# Mutating a minibinder against an isochorismatase family protein

The target was an isochorismatase family protein from Pseudomonadota.

Target sequence: MMMKADESTLVLIDLQKKLMPVISHGNLMLAESVRLAQIAKLLDVPVIATEQIPEKLGHNDEQISALADQTLSKTHFDACGGGLVEAIADNRKQVVIGGCEAHVCLLQTALSLLAAGFRVWVVENATGSRHDNDRDAALERMQQAGAVIVTLEMVAFEWMRDCEHPRFREVQKLIK

Starting binder: MYSVYVLYLYDDDGDEEIEVVYFKAGSAEEAKEKIREFIRENNVKEALFTSIRDDESGGVERVPKYARR

This is the structural model for those sequences.
């Protein structure tokens, strides 16, 4: 099954500014996540971001906050315990997801979304953990549970379907 | 204080390019005026996405897309 822009929601987990310096390749992971969110906005895909205990850990990176249609504050590692499923439009059963930490909040959220009947695509380079082995193990576990591991270009091109898409040129500039 | 985000197209030596600008404003009205001024003064071809976020409440307002015409 391919991703469809009109059935997808982009979910970005806990891209909080204070956490980025301790994430392995955190600046690159954040840049990929921003690019993915920009593409989602150009293609009319809703963007939901989450924040883990923002009173203590601070808020998401400013670009993520600007690009998100909603930002959900949570204390649960699993964002579904923080209202994520209720925030997703009823007709949107596809979730494209990224964020950190891959082996904590992202993993638990992805597993709960799968259990709730969503199709889940994980954007590999929009994921991160303090240690690469935690990220790699988390991606493998999500895949074994039924999530599909994808790249940013796979998401963009599947959402557009056609090089004659009205936003094709603009999306290509963001990929490049 | 308000945070303003603009994703926009501009022409650079015959090539169309995409870029982001950030800035702060003291009010939502000032933010909107600064967006219009930026578009006017910087050869902006189209503002593809704009948002104005209230830094204290987190409330977000999208400004309608602009194109130079």
């Amino acid at each position: 099954m391919m991703m469809k822009a009109d059935e997808s929601t982009l979910v970005l987990i806990d891209l909080q500014k204070k956490l980025m310096p301790v994430i392995s390749h955190g600046n690159l992971m954040l840049a990929e996540s921003v690019r993915l969110a920009q593409i989602a906005k150009l293609l009319d895909v809703p963007v939901i971001a989450t924040e883990q205990i923002p009173e203590k850990l601070g808020h998401n990176d400013e670009q993520i906050s600007a690009l998100a249609d909603q930002t959900l504050s949570k204390t649960h590692f699993d964002a579904c315990g923080g209202g994520l499923v209720e925030a997703i439009a009823d007709n949107r059963k596809q979730v494209v997801i990224g964020g950190c930490e891959a082996h904590v909040c992202l993993l638990q959220t992805a597993l709960s979304l799968l259990a709730a009947g969503f199709r889940v695509w994980v954007v590999e380079n929009a994921t991160g953990s303090r240690h690469d082995n935690d990220r790699d193990a988390a991606l493998e576990r999500m895949q074994q549970a039924g999530a599909v591991i994808v790249t940013l270009e796979m998401v963009a091109f599947e959402w557009m379907r056609d090089c004659e898409h009205p936003r094709f040129r603009e999306v290509q500039k963001l990929i490049k | 204080m308000y945070s303003v985000y603009v994703l926009y197209l501009y022409d650079d030596d015959g090539d169309e390019e995409i870029e982001v600008v950030y800035f702060k404003a003291g009010s939502a009205e000032e933010a909107k005026e600064k967006i219009r001024e930026f578009i006017r003064e910087n050869n902006v071809k189209e503002a593809l996405f704009t948002s104005i976020r209230d830094d204290e409440s987190g409330g977000v307002e999208r400004v309608p897309k602009y194109a130079r015409r």

None of these binders was made or tested, so every structure and binding effect here is a prediction.

## The edges of the binder's sheet

The first candidate changed binder tyrosine 22 to glutamine on strand 2 and serine 51 to valine on strand 3. Tyr22 had rested against target Glu62 and hydrogen-bonded to the backbone of target Gln63, while Ser51 had bonded to the backbone of target Ala66. I'd call this pair a heavy loser for predicted binding against the starting design, the initial incumbent. The variant could not be placed reliably on the target. Valine lacks serine's hydroxyl, which may have mattered, but the mutations were not separated.

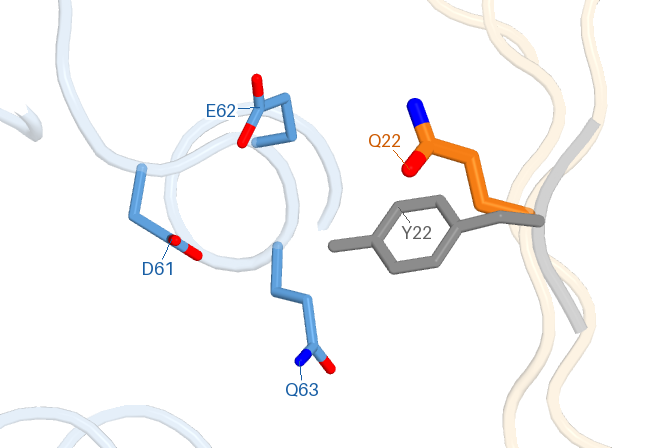
Tyrosine 22 to glutamine, overlaid on the earlier pose, with the old side chain gray, the new one orange and target Asp61, Glu62 and Gln63 blue. In every panel, a dashed line is a polar contact in that particular model; the text follows the consensus of the predictions, so the two can differ.

Next, strand 3 took glutamate 46 to arginine, leucine 48 to phenylalanine and arginine 53 to tyrosine. Glu46 had formed a salt bridge with target Arg167, Leu48 had touched target Leu42 and Glu170, and Arg53 had met target Ser65. With these applied, predicted binding was greatly reduced, and no dependable pose emerged. A positive charge facing target Arg167 and crowding by the new rings were both plausible causes.

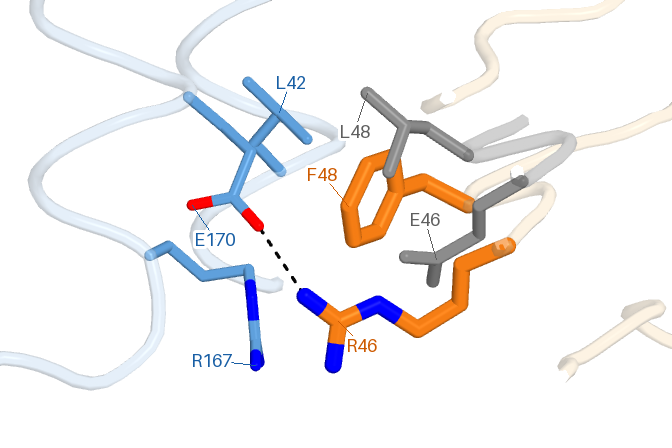
Leucine 48 to phenylalanine and glutamate 46 to arginine, with target Leu42, Arg167 and Glu170.

Glutamate 16 to aspartate shortened a strand 2 residue that had formed salt bridges with target Arg169 and Lys173. This variant's computed binding paralleled the incumbent's, and it was not kept. Asp16 retained only a backbone hydrogen bond to target Lys173. Elsewhere, binder Leu9 lost its contacts, binder Ile18 reached target Glu170, and binder Arg62 paired with target Asp69. Either the original bridges were worth little or the new contacts compensated.

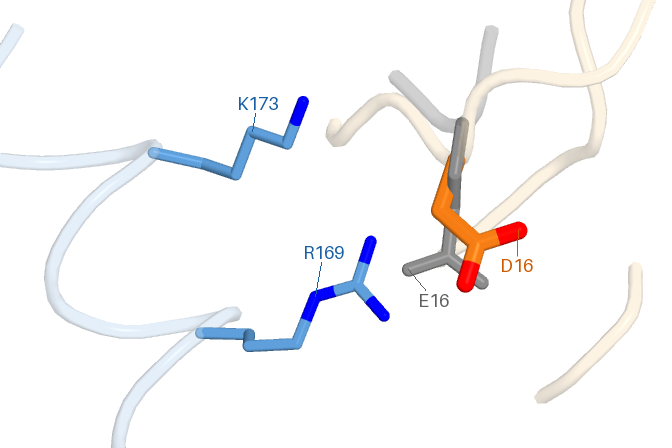
Glutamate 16 to aspartate, with target Arg169 and Lys173.

## The hydrophobic middle and its neighbours

Leucine 7 to histidine, isoleucine 18 to aspartate and leucine 48 to valine spanned strands 1 to 3. On the target, Leu7 had touched Gln38 and Leu42, Ile18 had touched Lys173 and Leu174, and Leu48 had touched Leu42 and Glu170. Predicted binding after these mutations: sharply reduced. No bound arrangement was convincing, perhaps because polar or smaller side chains covered the target's leucines poorly.

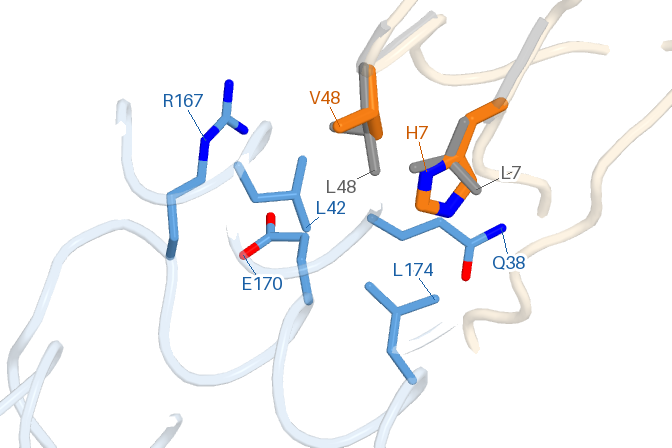
Leucine 7 to histidine and leucine 48 to valine, overlaid on the earlier pose, with target Gln38, Leu42, Arg167, Glu170 and Leu174.

Another candidate combined glutamate 16 to lysine, glutamate 46 to aspartate and leucine 48 to tyrosine. The glutamates had paired with the target's basic patch of Arg167, Arg169 and Lys173, and the leucine had lain against target Leu42 and Glu170. By the model's reckoning, this was a far weaker binder than the incumbent. Its position was uncertain, and the reversed charge, shorter acid or bulkier ring could each have contributed.

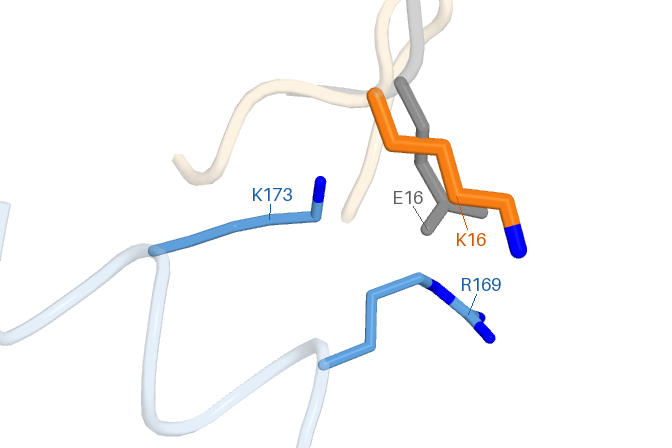
Glutamate 16 to lysine, overlaid on the earlier pose, with target Arg169 and Lys173.

Phenylalanine 49 to tyrosine added a hydroxyl to a strand 3 ring that had nestled against target Lys41 and Leu67. I'd call it a winner for predicted binding, and it became the incumbent. Tyr49 kept those contacts and added a hydrogen bond to the backbone of target Ala66. The gain probably came from reaching a polar partner without sacrificing the ring's fit, and it held even though binder Glu16 now sat near the like-charged target Glu170.

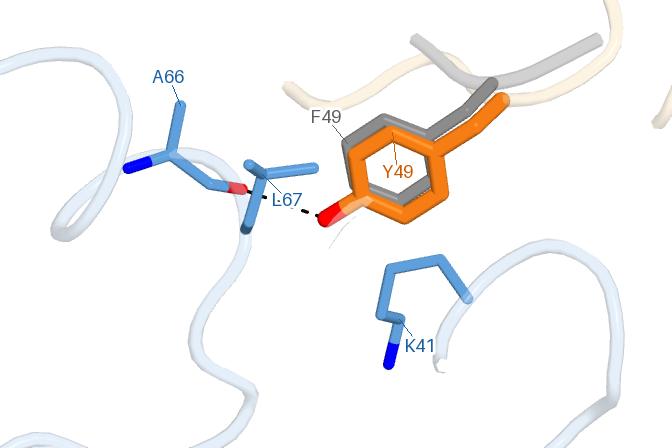
Phenylalanine 49 to tyrosine, with target Lys41, Ala66 and Leu67.

On that background came tyrosine 5 to aspartate and leucine 9 to arginine, both on strand 1, with tyrosine 22 to glutamate. Tyr5 had hydrogen-bonded to target Gln38 and Gln63 while covering target Ala66 and Leu67. Leu9 had touched target Glu170 and Lys173, and Tyr22 target Glu62. With these applied, expected binding fell steeply, leaving no trustworthy pose. Losing the Tyr5 ring was one suspect, as was putting arginine near a target lysine and glutamate near a target glutamate.

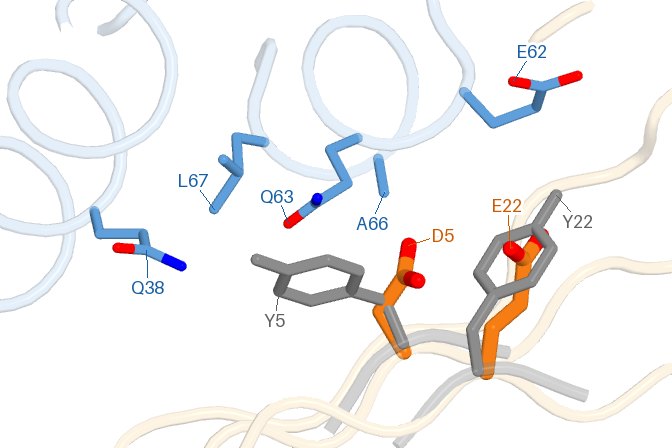
Tyrosine 5 to aspartate and tyrosine 22 to glutamate, overlaid on the earlier pose, with target Gln38, Glu62, Gln63, Ala66 and Leu67.

Leucine 9 to phenylalanine arrived with tyrosine 49 to alanine and serine 51 to alanine. Leu9 had leaned on target Glu170 and Lys173, while Tyr49 and Ser51 had both bonded to the backbone of target Ala66. The variant's modelled binding badly underperformed the incumbent's, and its placement was unresolved. The alanines removed both hydroxyls and a well-seated ring, a likely cost, though the larger residue at position 9 may have shared the blame.

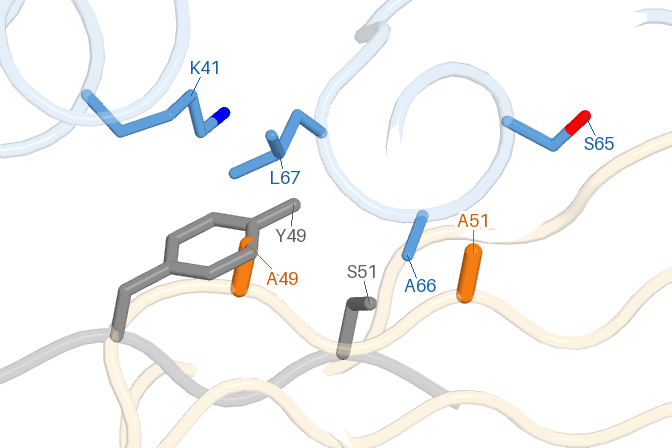
Tyrosine 49 to alanine and serine 51 to alanine, with target Lys41, Ser65, Ala66 and Leu67.

## Strands 2 and 3 and the binder's tail

Valine 20 to threonine, tyrosine 22 to glutamine and valine 63 to leucine came together. On strand 2, Val20 had grazed target Gln38 and Gln63 and Tyr22 had rested on target Glu62, while the loop residue Val63 had no lasting contact. Predicted binding after these mutations: improved, so all three were carried forward.

Thr20 and Gln22 only brushed the target, and Leu63 had no regular partner. However, binder Arg62 gained a hydrogen bond to the backbone of target Lys41, and binder Glu16 no longer sat close to target Glu170, so the benefit may have been indirect. Since glutamine 22 was tolerated here, suspicion for the first candidate's result shifted toward valine 51.

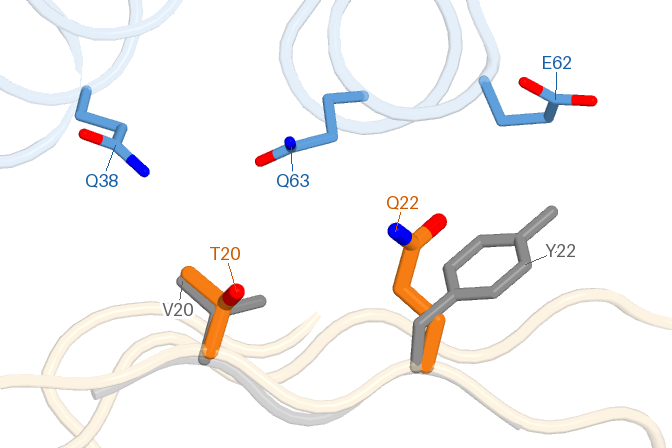
Tyrosine 22 to glutamine and valine 20 to threonine, with target Gln38, Glu62 and Gln63.

Leucine 48 to proline altered the strand 3 contact with target Leu42 and Glu170. By the model's reckoning, the variant was about as good a binder as the incumbent, which stayed. Pro48 touched only target Leu42, and binder Glu46 switched its salt bridge from target Arg167 to Arg169. Proline often disrupts strands, but here its nonpolar ring apparently preserved enough hydrophobic contact.

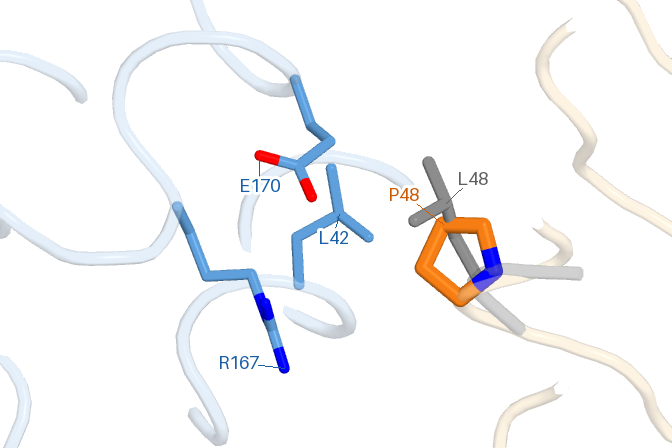
Leucine 48 to proline, with target Leu42, Arg167 and Glu170.

Serine 51 to lysine replaced a small side chain bonded to the backbone of target Ala66. I'd call it a major loser for predicted binding, with no credible docking left. This time the effect belonged to position 51 alone. A long, charged lysine probably could not fit where serine had made its short hydrogen bond. The earlier valine and alanine variants had lacked that hydroxyl too.

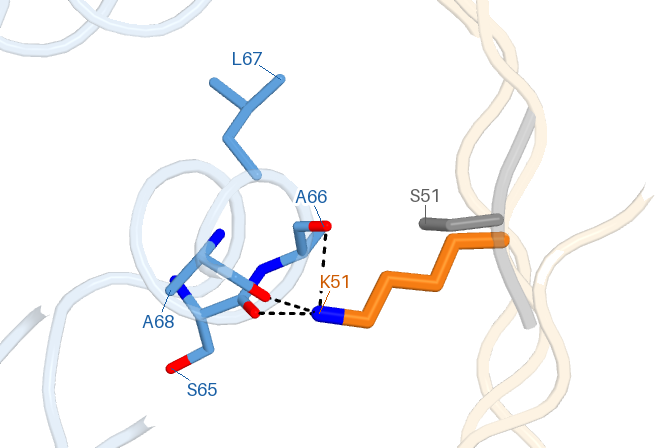
Serine 51 to lysine, with target Ser65, Ala66, Leu67 and Ala68.

Valine 6 to isoleucine was paired with lysine 65 to histidine. Binder Val6, on strand 1, had no consistent target contact, while binder Lys65, in a loop, had sat near the similarly positive target Arg167. With both applied, computed binding was enhanced, and this became the incumbent. His65 just skimmed that arginine, Ile6 stayed off the interface, and binder Leu9 lost contact with target Glu170. Mostly neutral histidine may have eased repulsion, although an effect of Ile6 on the fold could not be excluded.

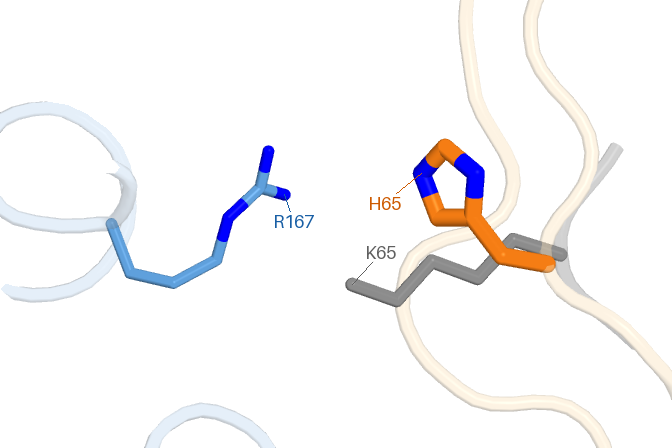
Lysine 65 to histidine, with target Arg167.

## Across the face of the sheet

The next candidate carried leucine 7 to methionine, glutamine 22 to serine and tyrosine 49 to glutamate. In the incumbent, Leu7 met target Gln38 and Leu174, Gln22 brushed target Glu62 and Gln63, and Tyr49 engaged target Lys41, Ala66 and Leu67. Its predicted binding fell far short of the incumbent's, with no clear bound position. Trading an aromatic ring for a charge beside target Leu67 seemed the likeliest cause, though it was not isolated.

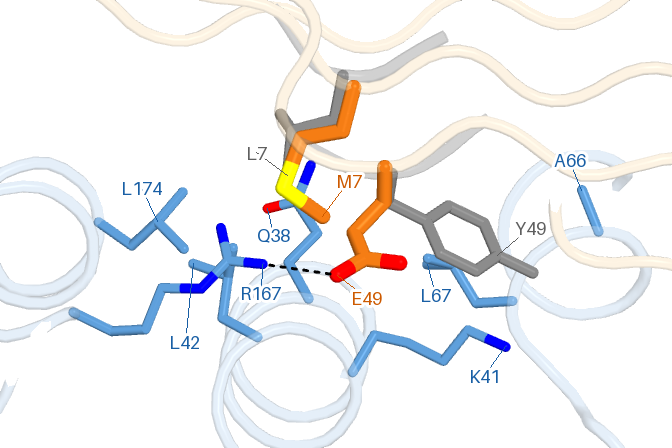
Tyrosine 49 to glutamate and leucine 7 to methionine, with target Gln38, Lys41, Leu42, Ala66, Leu67, Arg167 and Leu174.

Arginine 53 to threonine shortened the strand 3 residue lying against target Ser65. Modelled binding after this mutation: essentially unchanged, and the incumbent remained. Thr53 made only glancing contact with target Ser65 and Ala66, while binder Tyr49 settled against that alanine. Arginine's length and charge apparently contributed little here.

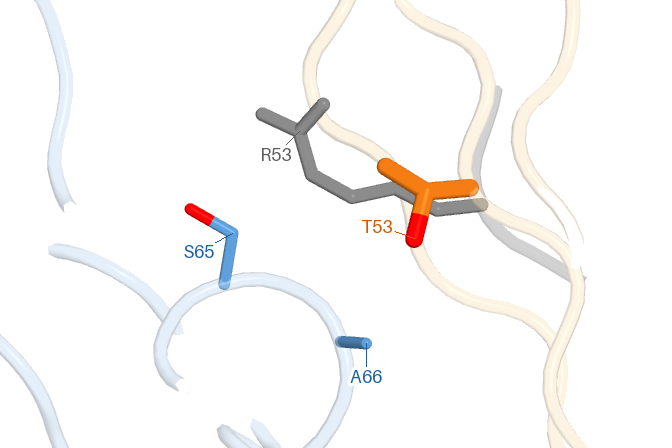
Arginine 53 to threonine, with target Ser65 and Ala66.

Leucine 48 to glutamine put an amide where the binder had contacted target Leu42 and Glu170. By the model's reckoning, this was a much weaker binder than the incumbent. Yet Gln48 still touched target Leu42 and gained a hydrogen bond to target Arg167, and binder Leu7 also reached that leucine. The contacts alone did not explain the drop. Given that proline was tolerated, partly burying a polar group may have cost more than the new bond repaid.

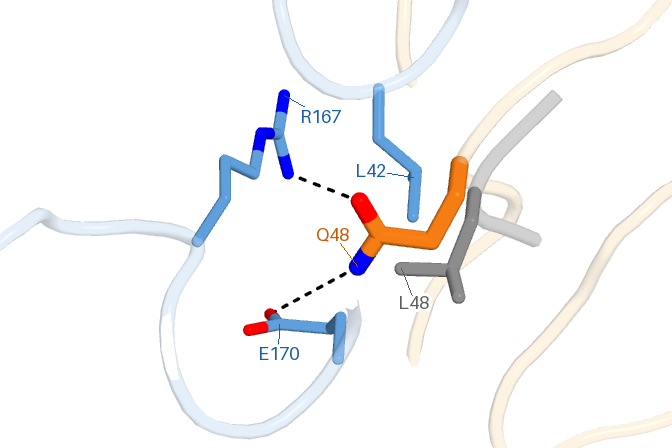
Leucine 48 to glutamine, with target Leu42, Arg167 and Glu170.

Tyrosine 5 to asparagine came with glutamine 22 to tyrosine. Tyr5 had bonded to target Gln38 and Gln63 and covered target Ala66 and Leu67, whereas Gln22 had scarcely reached target Glu62 and Gln63. I'd call the pair a loser for predicted binding by a wide margin, and no reliable complex formed in the model. Earlier incumbents had accommodated Tyr22, so the missing ring at position 5 was the stronger suspect.

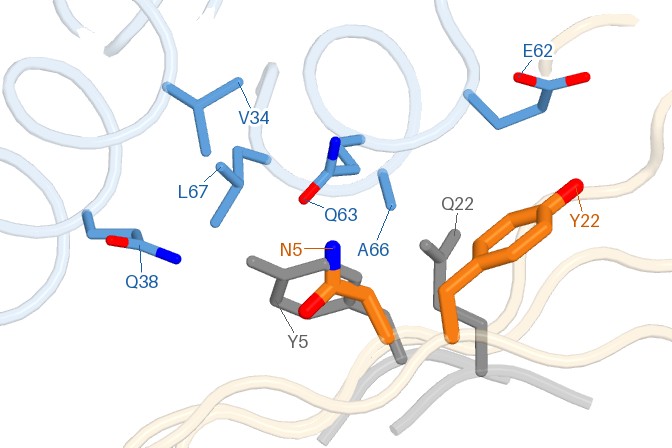
Tyrosine 5 to asparagine and glutamine 22 to tyrosine, with target Val34, Gln38, Glu62, Gln63, Ala66 and Leu67.

Arginine 53 to lysine revisited the contact with target Ser65. With it applied, expected binding was maintained, and the mutation was not adopted. Lys53 rested on the same serine. Together with the threonine result, this suggested a forgiving position.

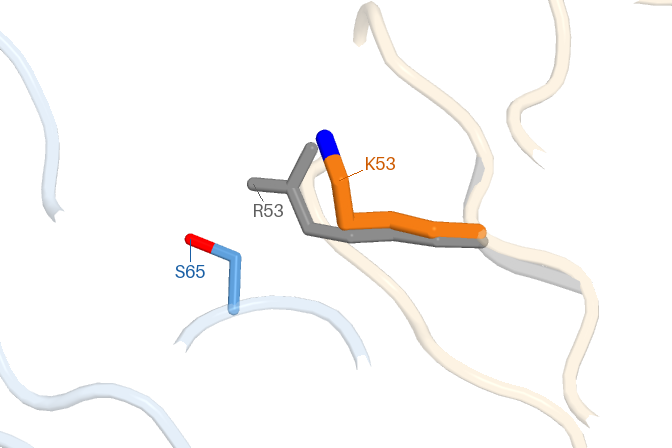
Arginine 53 to lysine, with target Ser65.

Tyrosine 5 to threonine was combined with glutamate 16 to phenylalanine and arginine 53 to proline. Tyr5 had engaged target Gln38, Gln63, Ala66 and Leu67, Glu16 had bridged to target Arg169 and Lys173, and Arg53 had touched target Ser65. The variant's computed binding greatly underperformed the incumbent's, and its pose was uncertain. Losing Tyr5 again offered an explanation, though the missing acid or a proline in strand 3 might also have hurt.

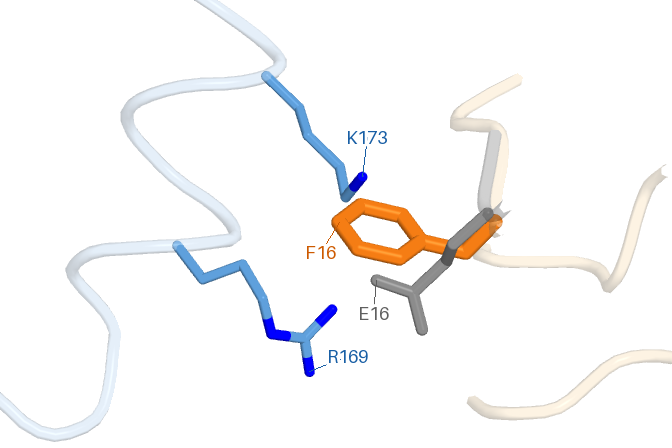
Glutamate 16 to phenylalanine, overlaid on the earlier pose, with target Arg169 and Lys173.

## The whole interface

The best design overall carried valine 6 to isoleucine, valine 20 to threonine, tyrosine 22 to glutamine, phenylalanine 49 to tyrosine, valine 63 to leucine and lysine 65 to histidine. Its predicted binding was far better than the starting design's, and its interface was modelled with confidence.

Final binder: MYSVYILYLYDDDGDEEIETVQFKAGSAEEAKEKIREFIRENNVKEALYTSIRDDESGGVERLPHYARR

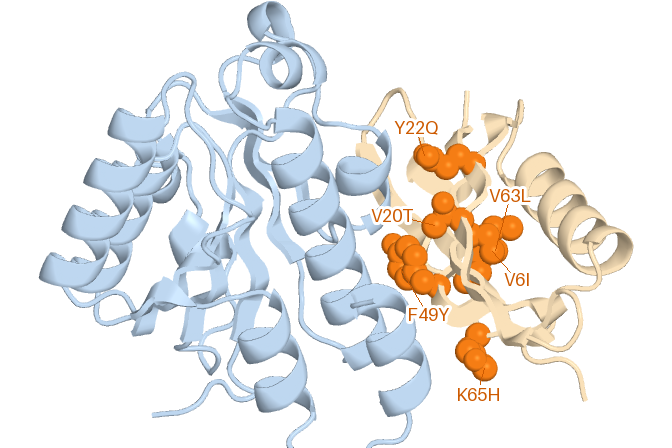
The final complex, with the target pale blue, the binder pale orange and side chains that differ from the start as orange spheres.

The predictions favored a binder that met target Ala66 and Leu67 with rings and hydroxyls: Tyr5, which also bonded to target Gln38 and Gln63, Tyr49, and a small Ser51. Tyrosine at 49 was the only gain traced to a single mutation. Beside this cluster, they favored nonpolar side chains at binder positions 7, 18 and 48, over target Leu42 and Leu174, with the clearest evidence at 48.

Near the target's basic patch, the favored design kept Leu9 and acids at 16 and 46, and dropped the lysine at 65, though those preferences rested largely on combined mutations. Aspartate at 16, proline at 48 and threonine or lysine at 53 were tolerated. The predictions argued directly against glutamine at 48 and lysine at 51, and more tentatively against removing the rings at 5 and 49 or pointing positive charges at the basic patch.